User: The target is a VapC family toxin of a type II toxin-antitoxin system, from an Alphaproteobacteria bacterium.

Its sequence is: MRLLVDTHALLWWLTDNPRLSYAAEAAIADPDNDVFVSACIGYEIAYKQRLGRLPALPESLTRRLEREGIGAMPVSLGHALAAAALPGPHRDPWDRIMMAQALAEHCHVVTVDRVFADYNVPVLW

The starting nanobody is: QVQLVESGGGLVQAGGSLRLSCAASGFTVSGSNAYWYRQAPGKEREWVAAIKGEEGTIEYADSVKGRFTISRDNAKNTVYLQMNSLKPEDTAVYYCYVKKGDQYWGQGTQVTVSA

This is the structural model for those sequences.
């Protein structure tokens, strides 16, 4: 199964936060799954950390993802254009990019946010 | 050397009981998030029970609530799953999973419940 992990789920995974669902925990930990994060959430995390709105991690995000075997999925122009074209009113650009990437790259999104299902994106929680 | 070793699986008749053990070495289970998962043939791995954090907050899947009990013995560095009133539907490989910064899986123990 191909998984695209959203910002909150990734942060909860990295910090052992019990808010991560048991299904998400098992899926990310399963060696038979291919686990990715979008490059766009790297920007979101780093920017919020710079503003003091998210805690610093003990090691760099890049090193931690490499050690955990989590791939970084680049945002292509095709992904960005598809995100803008998604039908529906959701305004968060990071969510829209992830929706478009998940559809194009055949991923389930690991997220607590039900809005992804409203855009016919498979969700795991 | 870091590892989790499950034991206590086997064949049991419906209505019977088994106690699974998950012994940790190379790290301590105290303060960890510890889980039992199971996987039946042809199915995805599903969560069964958890005991989380220093306080030991416990949760169960609805399918096992009232029948299974998770516990953690910090002095023995071991997580347990007491399984009572077993049903054929409980037949699976049971995995111990512990997260404490890093993640650790056991190799699994087979539980088979005959009608």
């Amino acid at each position: 199964m191909r998984l695209l992990v959203d910002t909150h789920a990734l942060l909860w995974w990295l910090t052992d936060n019990p808010r991560l669902s048991y299904a998400a925990e098992a899926a990310i930990a399963d060696p038979d799954n291919d686990v990715f994060v979008s490059a766009c959430i790297g920007y979101e995390i780093a920017y919020k950390q710079r503003l003091g709105r998210l805690p610093a991690l003990p090691e760099s995000l890049t090193r931690r993802l490499e050690r955990e075997g989590i791939g970084a999925m680049p945002v292509s122009l095709g992904h960005a254009l598809a995100a803008a074209a998604l039908p529906g009113p959701h305004r968060d650009p990071w969510d829209r990019i992830m929706m478009a990437q998940a559809l194009a790259e055949h991923c389930h999104v690991v997220t607590v946010d039900r809005v992804f299902a409203d855009y016919n994106v498979p969700v795991l929680w | 050397q870091v590892q989790l070793v499950e034991s206590g699986g086997g064949l049991v008749q419906a209505g019977g009981s088994l106690r699974l053990s998950c012994a940790a070495s190379g790290f301590t289970v105290s303060g960890s998030n510890a889980y039992w998962y199971r996987q039946a043939p042809g199915k995805e791995r599903e969560w069964v029970a958890a005991i989380k954090g220093e306080e030991g907050t416990i949760e169960y899947a609805d399918s096992v609530k009232g029948r299974f009990t998770i516990s953690r013995d910090n002095a023995k560095n071991t997580v347990y799953l007491q399984m009572n009133s077993l049903k054929p539907e409980d037949t699976a490989v049971y995995y111990c999973y512990v997260k404490k910064g890093d993640q650790y899986w056991g190799q699994g123990t087979q539980v088979t419940v005959s009608a």

Where does the nanobody sit?

Model: It covers a patch of target helices and loops that includes Trp13, Asp16, Tyr22, Glu25, Ala26 and Ala29, along with Arg64 and Arg67. All structures and effects on binding described here are computed predictions, not laboratory measurements. Numbering is sequential along each chain and follows no antibody scheme.

User: What happens if the nanobody takes Tyr97 to Asn and Gly101 to Lys, both in CDR3?

Model: Predicted binding is greatly reduced. In the parent sequence, meaning the best design so far, Tyr97 hydrogen-bonds to target Glu25 and rests against Ala29, while the Gly101 backbone bonds to target Asp16 and Arg64. The variant has no reliable placement. Losing the ring or putting a positive charge near that arginine could be responsible.

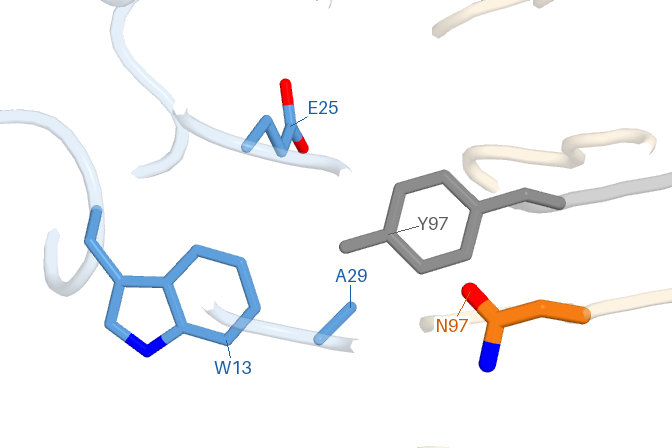
Tyr97 to Asn is shown with target Trp13, Glu25 and Ala29, with the old side chain gray, the new one orange and target residues blue. Only one of the repeated predictions is pictured each time, with dashes for its possible hydrogen bonds; a bond that most other predictions lack is treated as absent in the text.

User: And Asp102 to Glu in CDR3?

Model: Predicted binding is essentially unchanged, so the parent sequence stays. Either acid forms a salt bridge with target Arg67, suggesting that this pairing tolerates extra length.

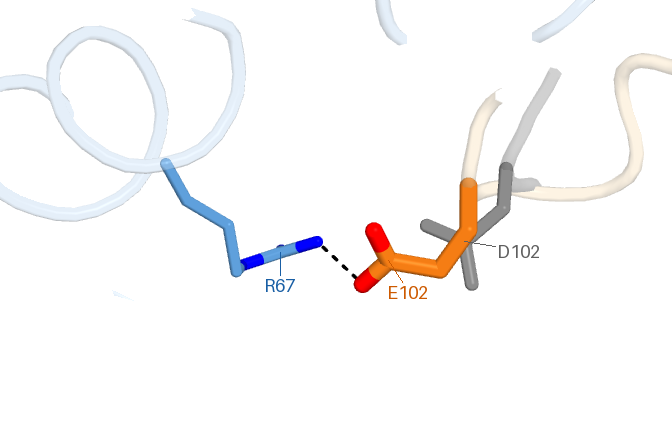
Asp102 to Glu is shown with target Arg67.

User: What about Asn33 to His in CDR1 with Gly101 to Glu?

Model: This is a large predicted gain, and the variant becomes the parent sequence. His33 keeps asparagine's hydrogen bond to the target's Asp16 backbone, adds one to Glu25, and packs against both residues. Glu101 retains the backbone bond to target Asp16 but loses the one to Arg64. Histidine's polar ring plausibly suits this acidic spot, though this pair alone cannot assign credit.

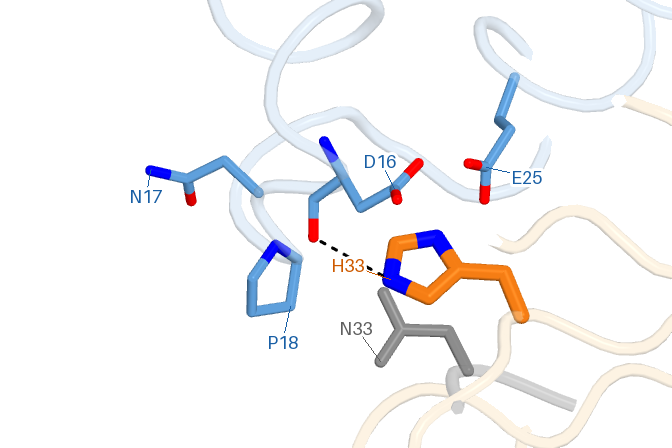
Asn33 to His is shown with target Asp16, Asn17, Pro18 and Glu25.

User: How does Gln103 to Asn in CDR3 fare?

Model: It ranks worse. Both amides lie against target Trp13, but contacts shift elsewhere. Binder Tyr37 and Glu59 gain hydrogen bonds to target Tyr22, and binder Tyr97 gains one to target Glu25, while His33 loses its bonds to the target's Asp16 and Glu25. The shorter side chain may reseat the nanobody at CDR1's expense.

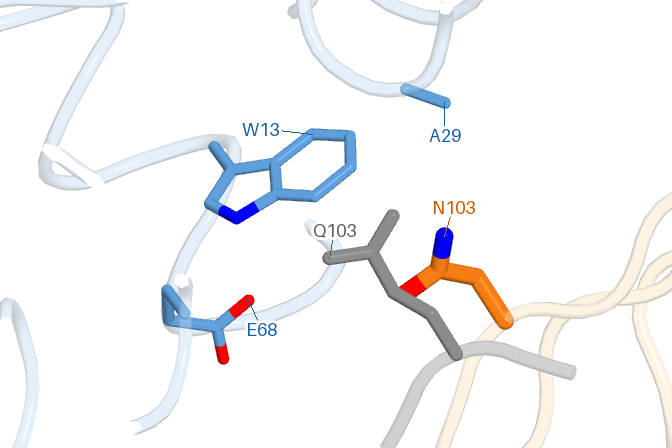
Gln103 to Asn is shown with target Trp13, Ala29 and Glu68.

User: What do Tyr35 to Met in CDR1 and Tyr97 to Ser do?

Model: Together they are predicted to impair binding. Met35 still lies against target Tyr22, Glu25 and Ala26, but lacks tyrosine's hydrogen bonds to the Tyr22 backbone and Glu25. The small Ser97 gives up contact with target Ala29. New salt bridges from binder Arg45 to target Asp30 and Asp32 apparently do not compensate.

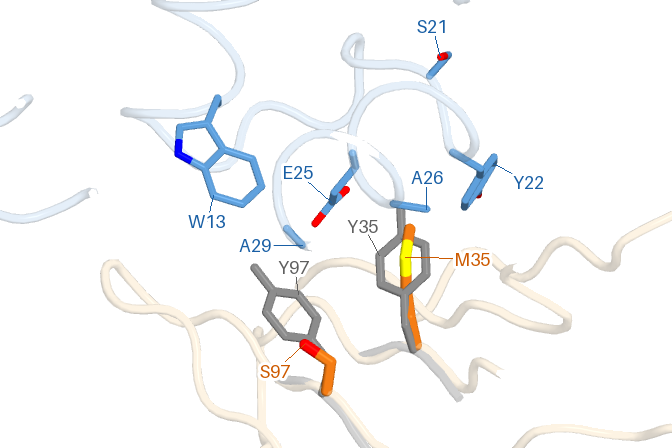
Tyr35 to Met and Tyr97 to Ser are shown with target Tyr22, Glu25, Ala26 and Ala29.

User: And Tyr35 to Arg with Thr57 to Asn in CDR2?

Model: That variant ranks far worse. In the parent sequence, Tyr35 fits against the target helix and the Thr57 backbone bonds to target Tyr22. No dependable arrangement emerges for the variant. Arginine might seem a match for target Glu25, but its flexible chain may replace a flat ring poorly.

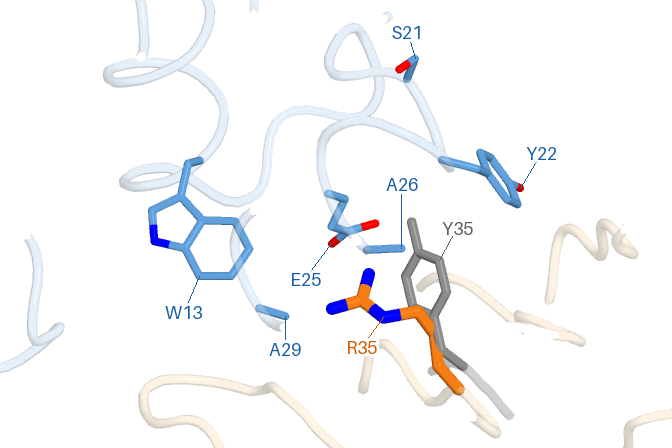
Tyr35 to Arg is shown with target residues including Tyr22, Glu25 and Ala26.

User: What about Tyr35 to Phe with Lys99 to Thr in CDR3?

Model: The predicted loss is large. Phenylalanine lacks Tyr35's hydrogen-bonding hydroxyl. Lys99 lies against target Trp13, bonds to its backbone and forms a salt bridge with target Asp16, a combination that short, neutral threonine is unlikely to reproduce. The variant's contacts are too uncertain to read, and either substitution could be responsible.

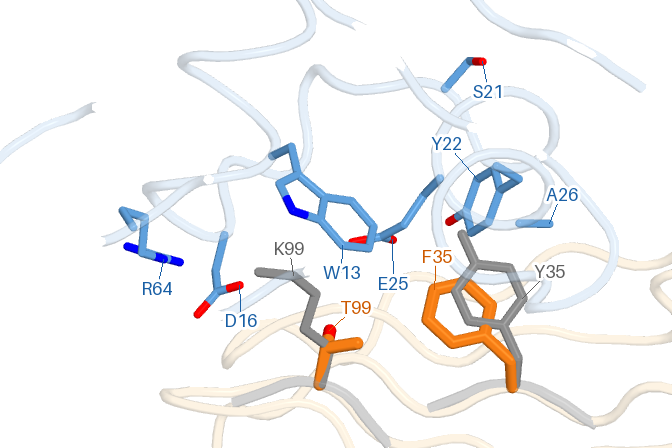
Tyr35 to Phe and Lys99 to Thr are overlaid on the parent pose, with target Trp13, Asp16, Tyr22 and Glu25.

User: How about Ala50 to Met in CDR2 with Lys99 to Tyr?

Model: They are predicted to destabilize the complex severely. Ala50 sits against target Tyr22, where methionine may be too bulky, and Tyr99 lacks the charge that pairs with target Asp16. Both explanations are inferences, since the variant cannot be placed with confidence.

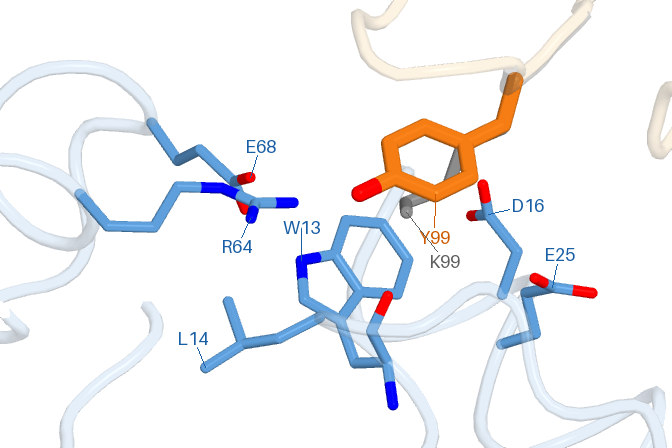
Lys99 to Tyr is overlaid on the parent pose, with target Trp13, Asp16, Glu25 and Arg64.

User: What follows from Ala50 to Gly with Glu101 to Gly?

Model: Predicted binding is improved, and both substitutions enter the parent sequence. Unlike alanine, Gly50 hardly reaches target Tyr22, which gains hydrogen bonds from the binder's Thr57 side chain and Ile58 backbone. Removing a methyl group may let the ring settle against CDR2. Position 101 keeps its backbone bond to target Asp16, which needs no side chain.

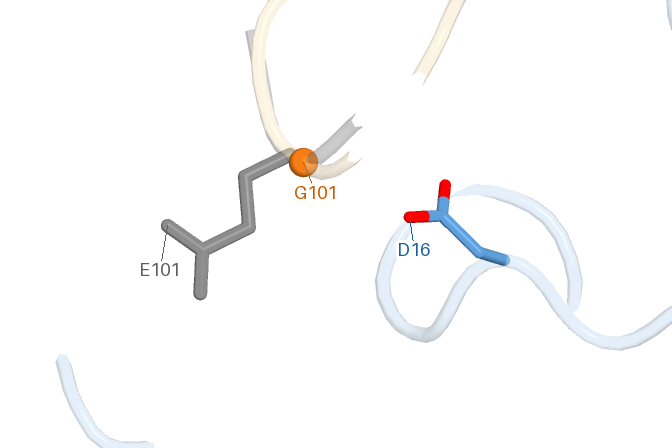
Glu101 to Gly is shown with target Asp16.

User: And Ile58 to Thr in CDR2?

Model: It ranks better and becomes the parent sequence. The backbone bond to target Tyr22 persists. Elsewhere, binder Tyr37 gains packing against target Asp30, and binder Lys52 loses a salt bridge with target Glu25. These contacts do not clearly explain the preference for the smaller, polar residue.

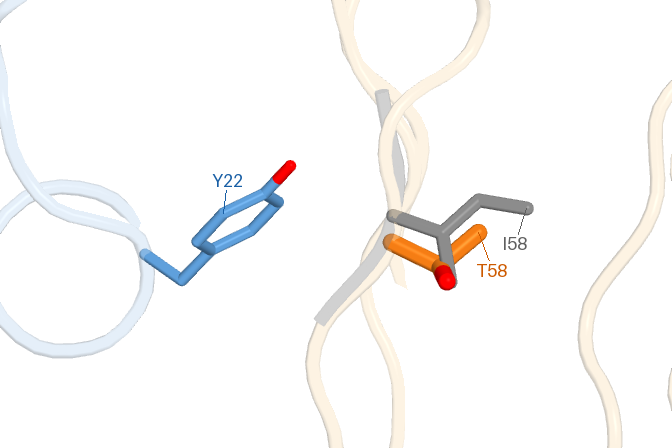
Ile58 to Thr is shown with target Tyr22.

User: What does His33 to Asn do at this point?

Model: Predicted binding is sharply reduced. Asn33 still bonds to and touches target Glu25, but loses histidine's contacts with target Asp16. The binder's framework also loses packing, with Tyr37 and Arg45 leaving target Asp30 and Trp47 leaving target Ala23. This isolates a contribution from histidine, which may steady the interface by spanning both acidic residues.

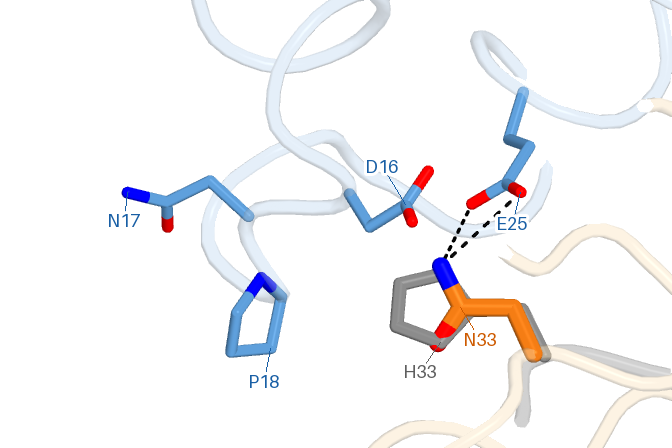
His33 to Asn is shown with target Asp16, Asn17, Pro18 and Glu25.

User: What about Ile51 to Val in CDR2 with Lys99 to Asp?

Model: The pair ranks far worse, with no trustworthy binding geometry. Ile51 only grazes target Tyr22, whereas Asp99 would put a negative charge where lysine pairs with target Asp16. Repulsion is a plausible cause, though an effect of Val51 cannot be excluded.

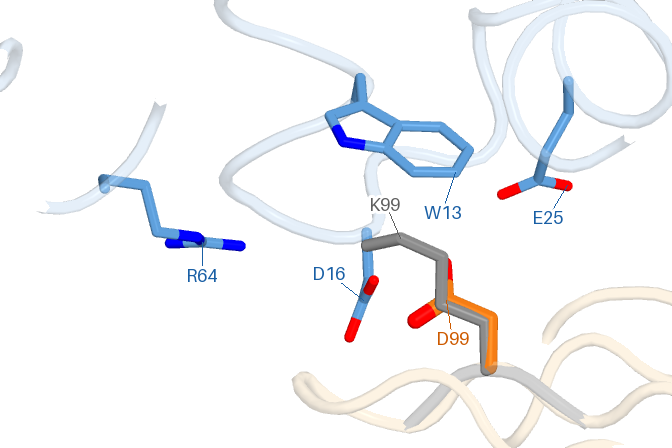
Lys99 to Asp is overlaid on the parent pose, with target Trp13, Asp16, Glu25 and Arg64.

User: And His33 to Val with Thr58 to Met?

Model: A large predicted loss follows, and the nanobody's position becomes uncertain. Valine's side chain cannot make histidine's hydrogen bonds to target Asp16 and Glu25. Methionine might also disturb the backbone bond from position 58 to target Tyr22.

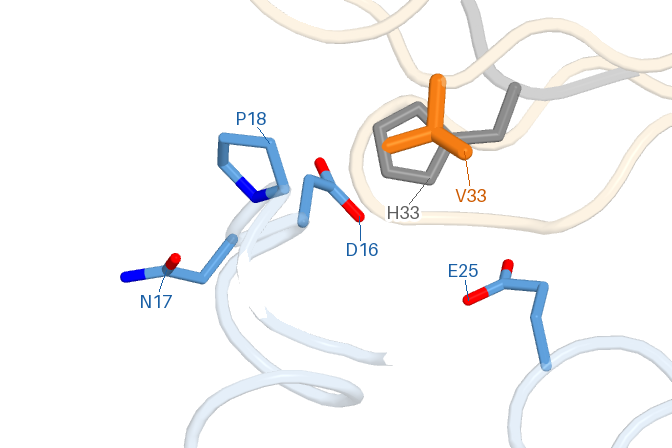
His33 to Val is shown with target Asp16, Asn17, Pro18 and Glu25.

User: How do Tyr35 to Lys and Thr57 to Trp fare?

Model: They are predicted to impair binding greatly, leaving no reliable complex to inspect. Lysine removes the ring that lies against target Tyr22, Glu25 and Ala26. Thr57 bonds to target Tyr22 through both backbone and hydroxyl, so tryptophan removes a bonding group and may crowd the site.

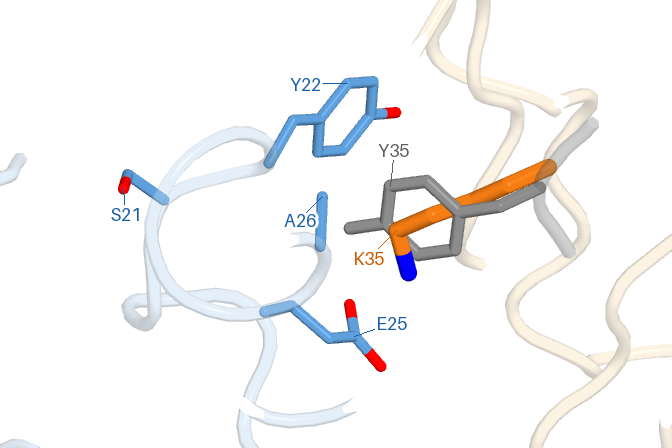
Tyr35 to Lys is shown with target Ser21, Tyr22, Glu25 and Ala26.

User: What about Gly50 to Ala alone?

Model: Predicted binding is reduced. Alanine restores packing against target Tyr22, but that residue loses its bond to the binder's Thr57 side chain. Binder Lys52 trades a hydrogen bond to the target's Pro18 backbone for a salt bridge with Glu25, and binder Tyr37 leaves target Asp30. Free space at position 50 thus seems more useful than direct contact.

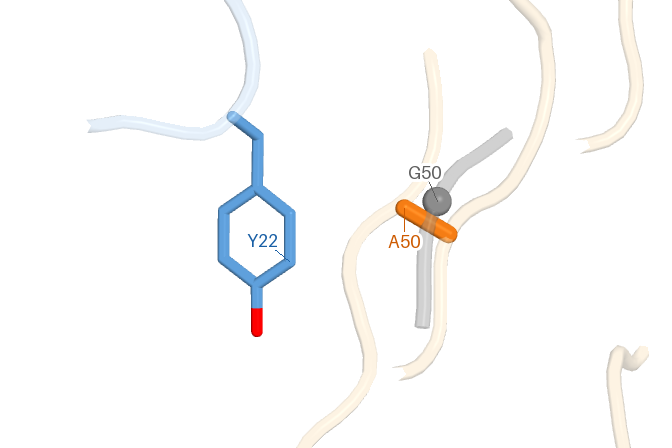
Gly50 to Ala is shown with target Tyr22.

User: And Thr58 to Leu?

Model: It ranks far worse. Leu58 loses the backbone bond to target Tyr22 and scarcely contacts it. Binder Tyr35 also loses its bond to that residue, and framework packing against target Asp30 disappears. New contacts, including binder Gln103 with target Glu68, apparently fall short. Threonine and isoleucine both branch at the beta carbon and may hold the backbone in a shape that leucine does not.

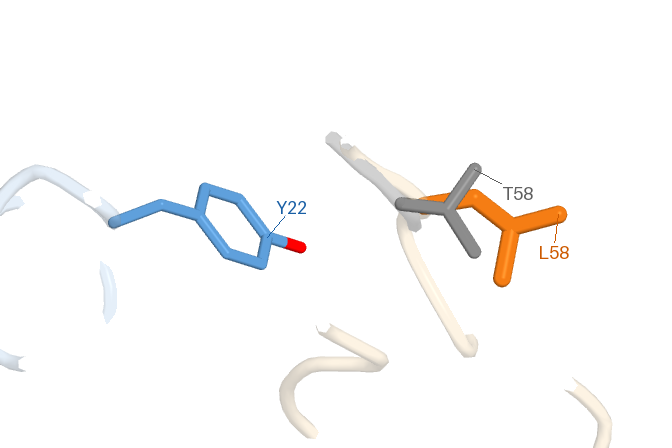
Thr58 to Leu is shown with target Tyr22.

User: What happens with Tyr97 to Asp and Lys99 to Arg?

Model: They are predicted to destabilize the complex strongly, and no clear docking emerges. Asp97 replaces the ring touching target Ala29 with a negative charge near target Glu25. Arg99 stays positive, but its broader tip may not fit as lysine does at target Trp13 and Asp16. Their effects cannot be separated.

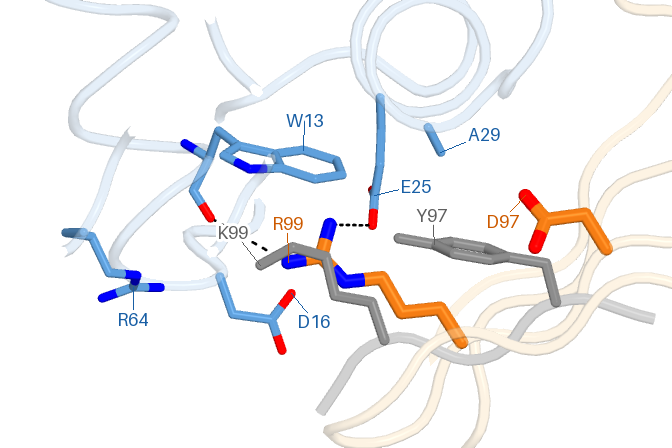
Lys99 to Arg and Tyr97 to Asp are shown with target Trp13, Asp16, Glu25, Ala29 and Arg64.

User: And Gly50 to Arg with Thr57 to Ser?

Model: Predicted binding is much reduced, without a credible placement. Serine retains a hydroxyl like the one Thr57 offers target Tyr22. Arginine adds considerable bulk beside that ring, where even alanine is disfavored, so crowding is a plausible but unproven cause.

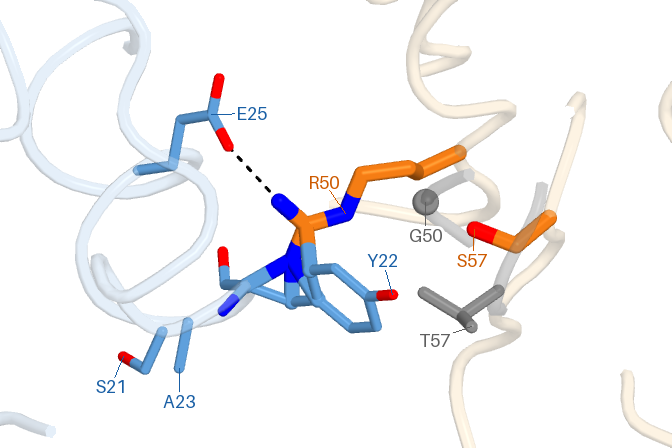
Gly50 to Arg and Thr57 to Ser are shown with target Ser21, Tyr22, Ala23 and Glu25.

User: Which design ranks best overall?

Model: The one carrying Asn33 to His, Ala50 to Gly and Ile58 to Thr. It ranks far better than the start, and its interface is predicted with confidence.

Its sequence is: QVQLVESGGGLVQAGGSLRLSCAASGFTVSGSHAYWYRQAPGKEREWVAGIKGEEGTTEYADSVKGRFTISRDNAKNTVYLQMNSLKPEDTAVYYCYVKKGDQYWGQGTQVTVSA

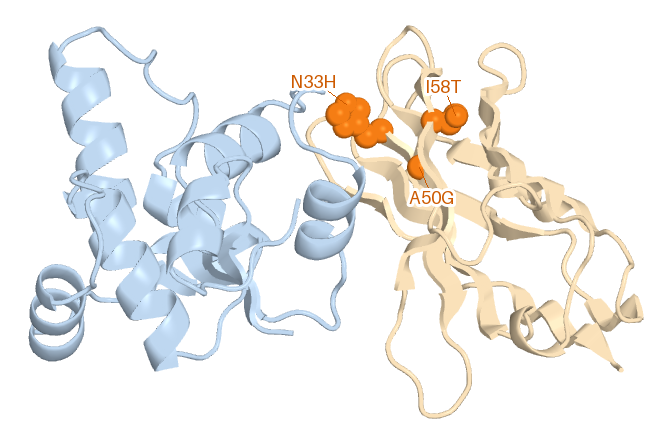
The final complex is shown with the target pale blue, the binder pale orange and side chains that differ from the start as orange spheres.

User: What does this target want from a binder?

Model: The predictions favor histidine at binder position 33, spanning target Asp16 and Glu25. Around target Tyr22, they favor glycine at 50 to leave room and threonine at 58, with Thr57 supplying further hydrogen bonds.

They also support keeping the binder's aromatic Tyr35 and Tyr97 against the target helix and its positive Lys99 beside target Trp13 and Asp16, although that evidence, like that for Thr57, comes from paired substitutions. Binder position 103 prefers glutamine to asparagine, and either acid at 102 pairs with target Arg67. Framework Tyr37, Arg45, Trp47 and Trp105 add packing but are untested.

The predictions argue against bulk at 50, leucine at 58, asparagine at 33, and combinations that replace Tyr35, Tyr97 or Lys99.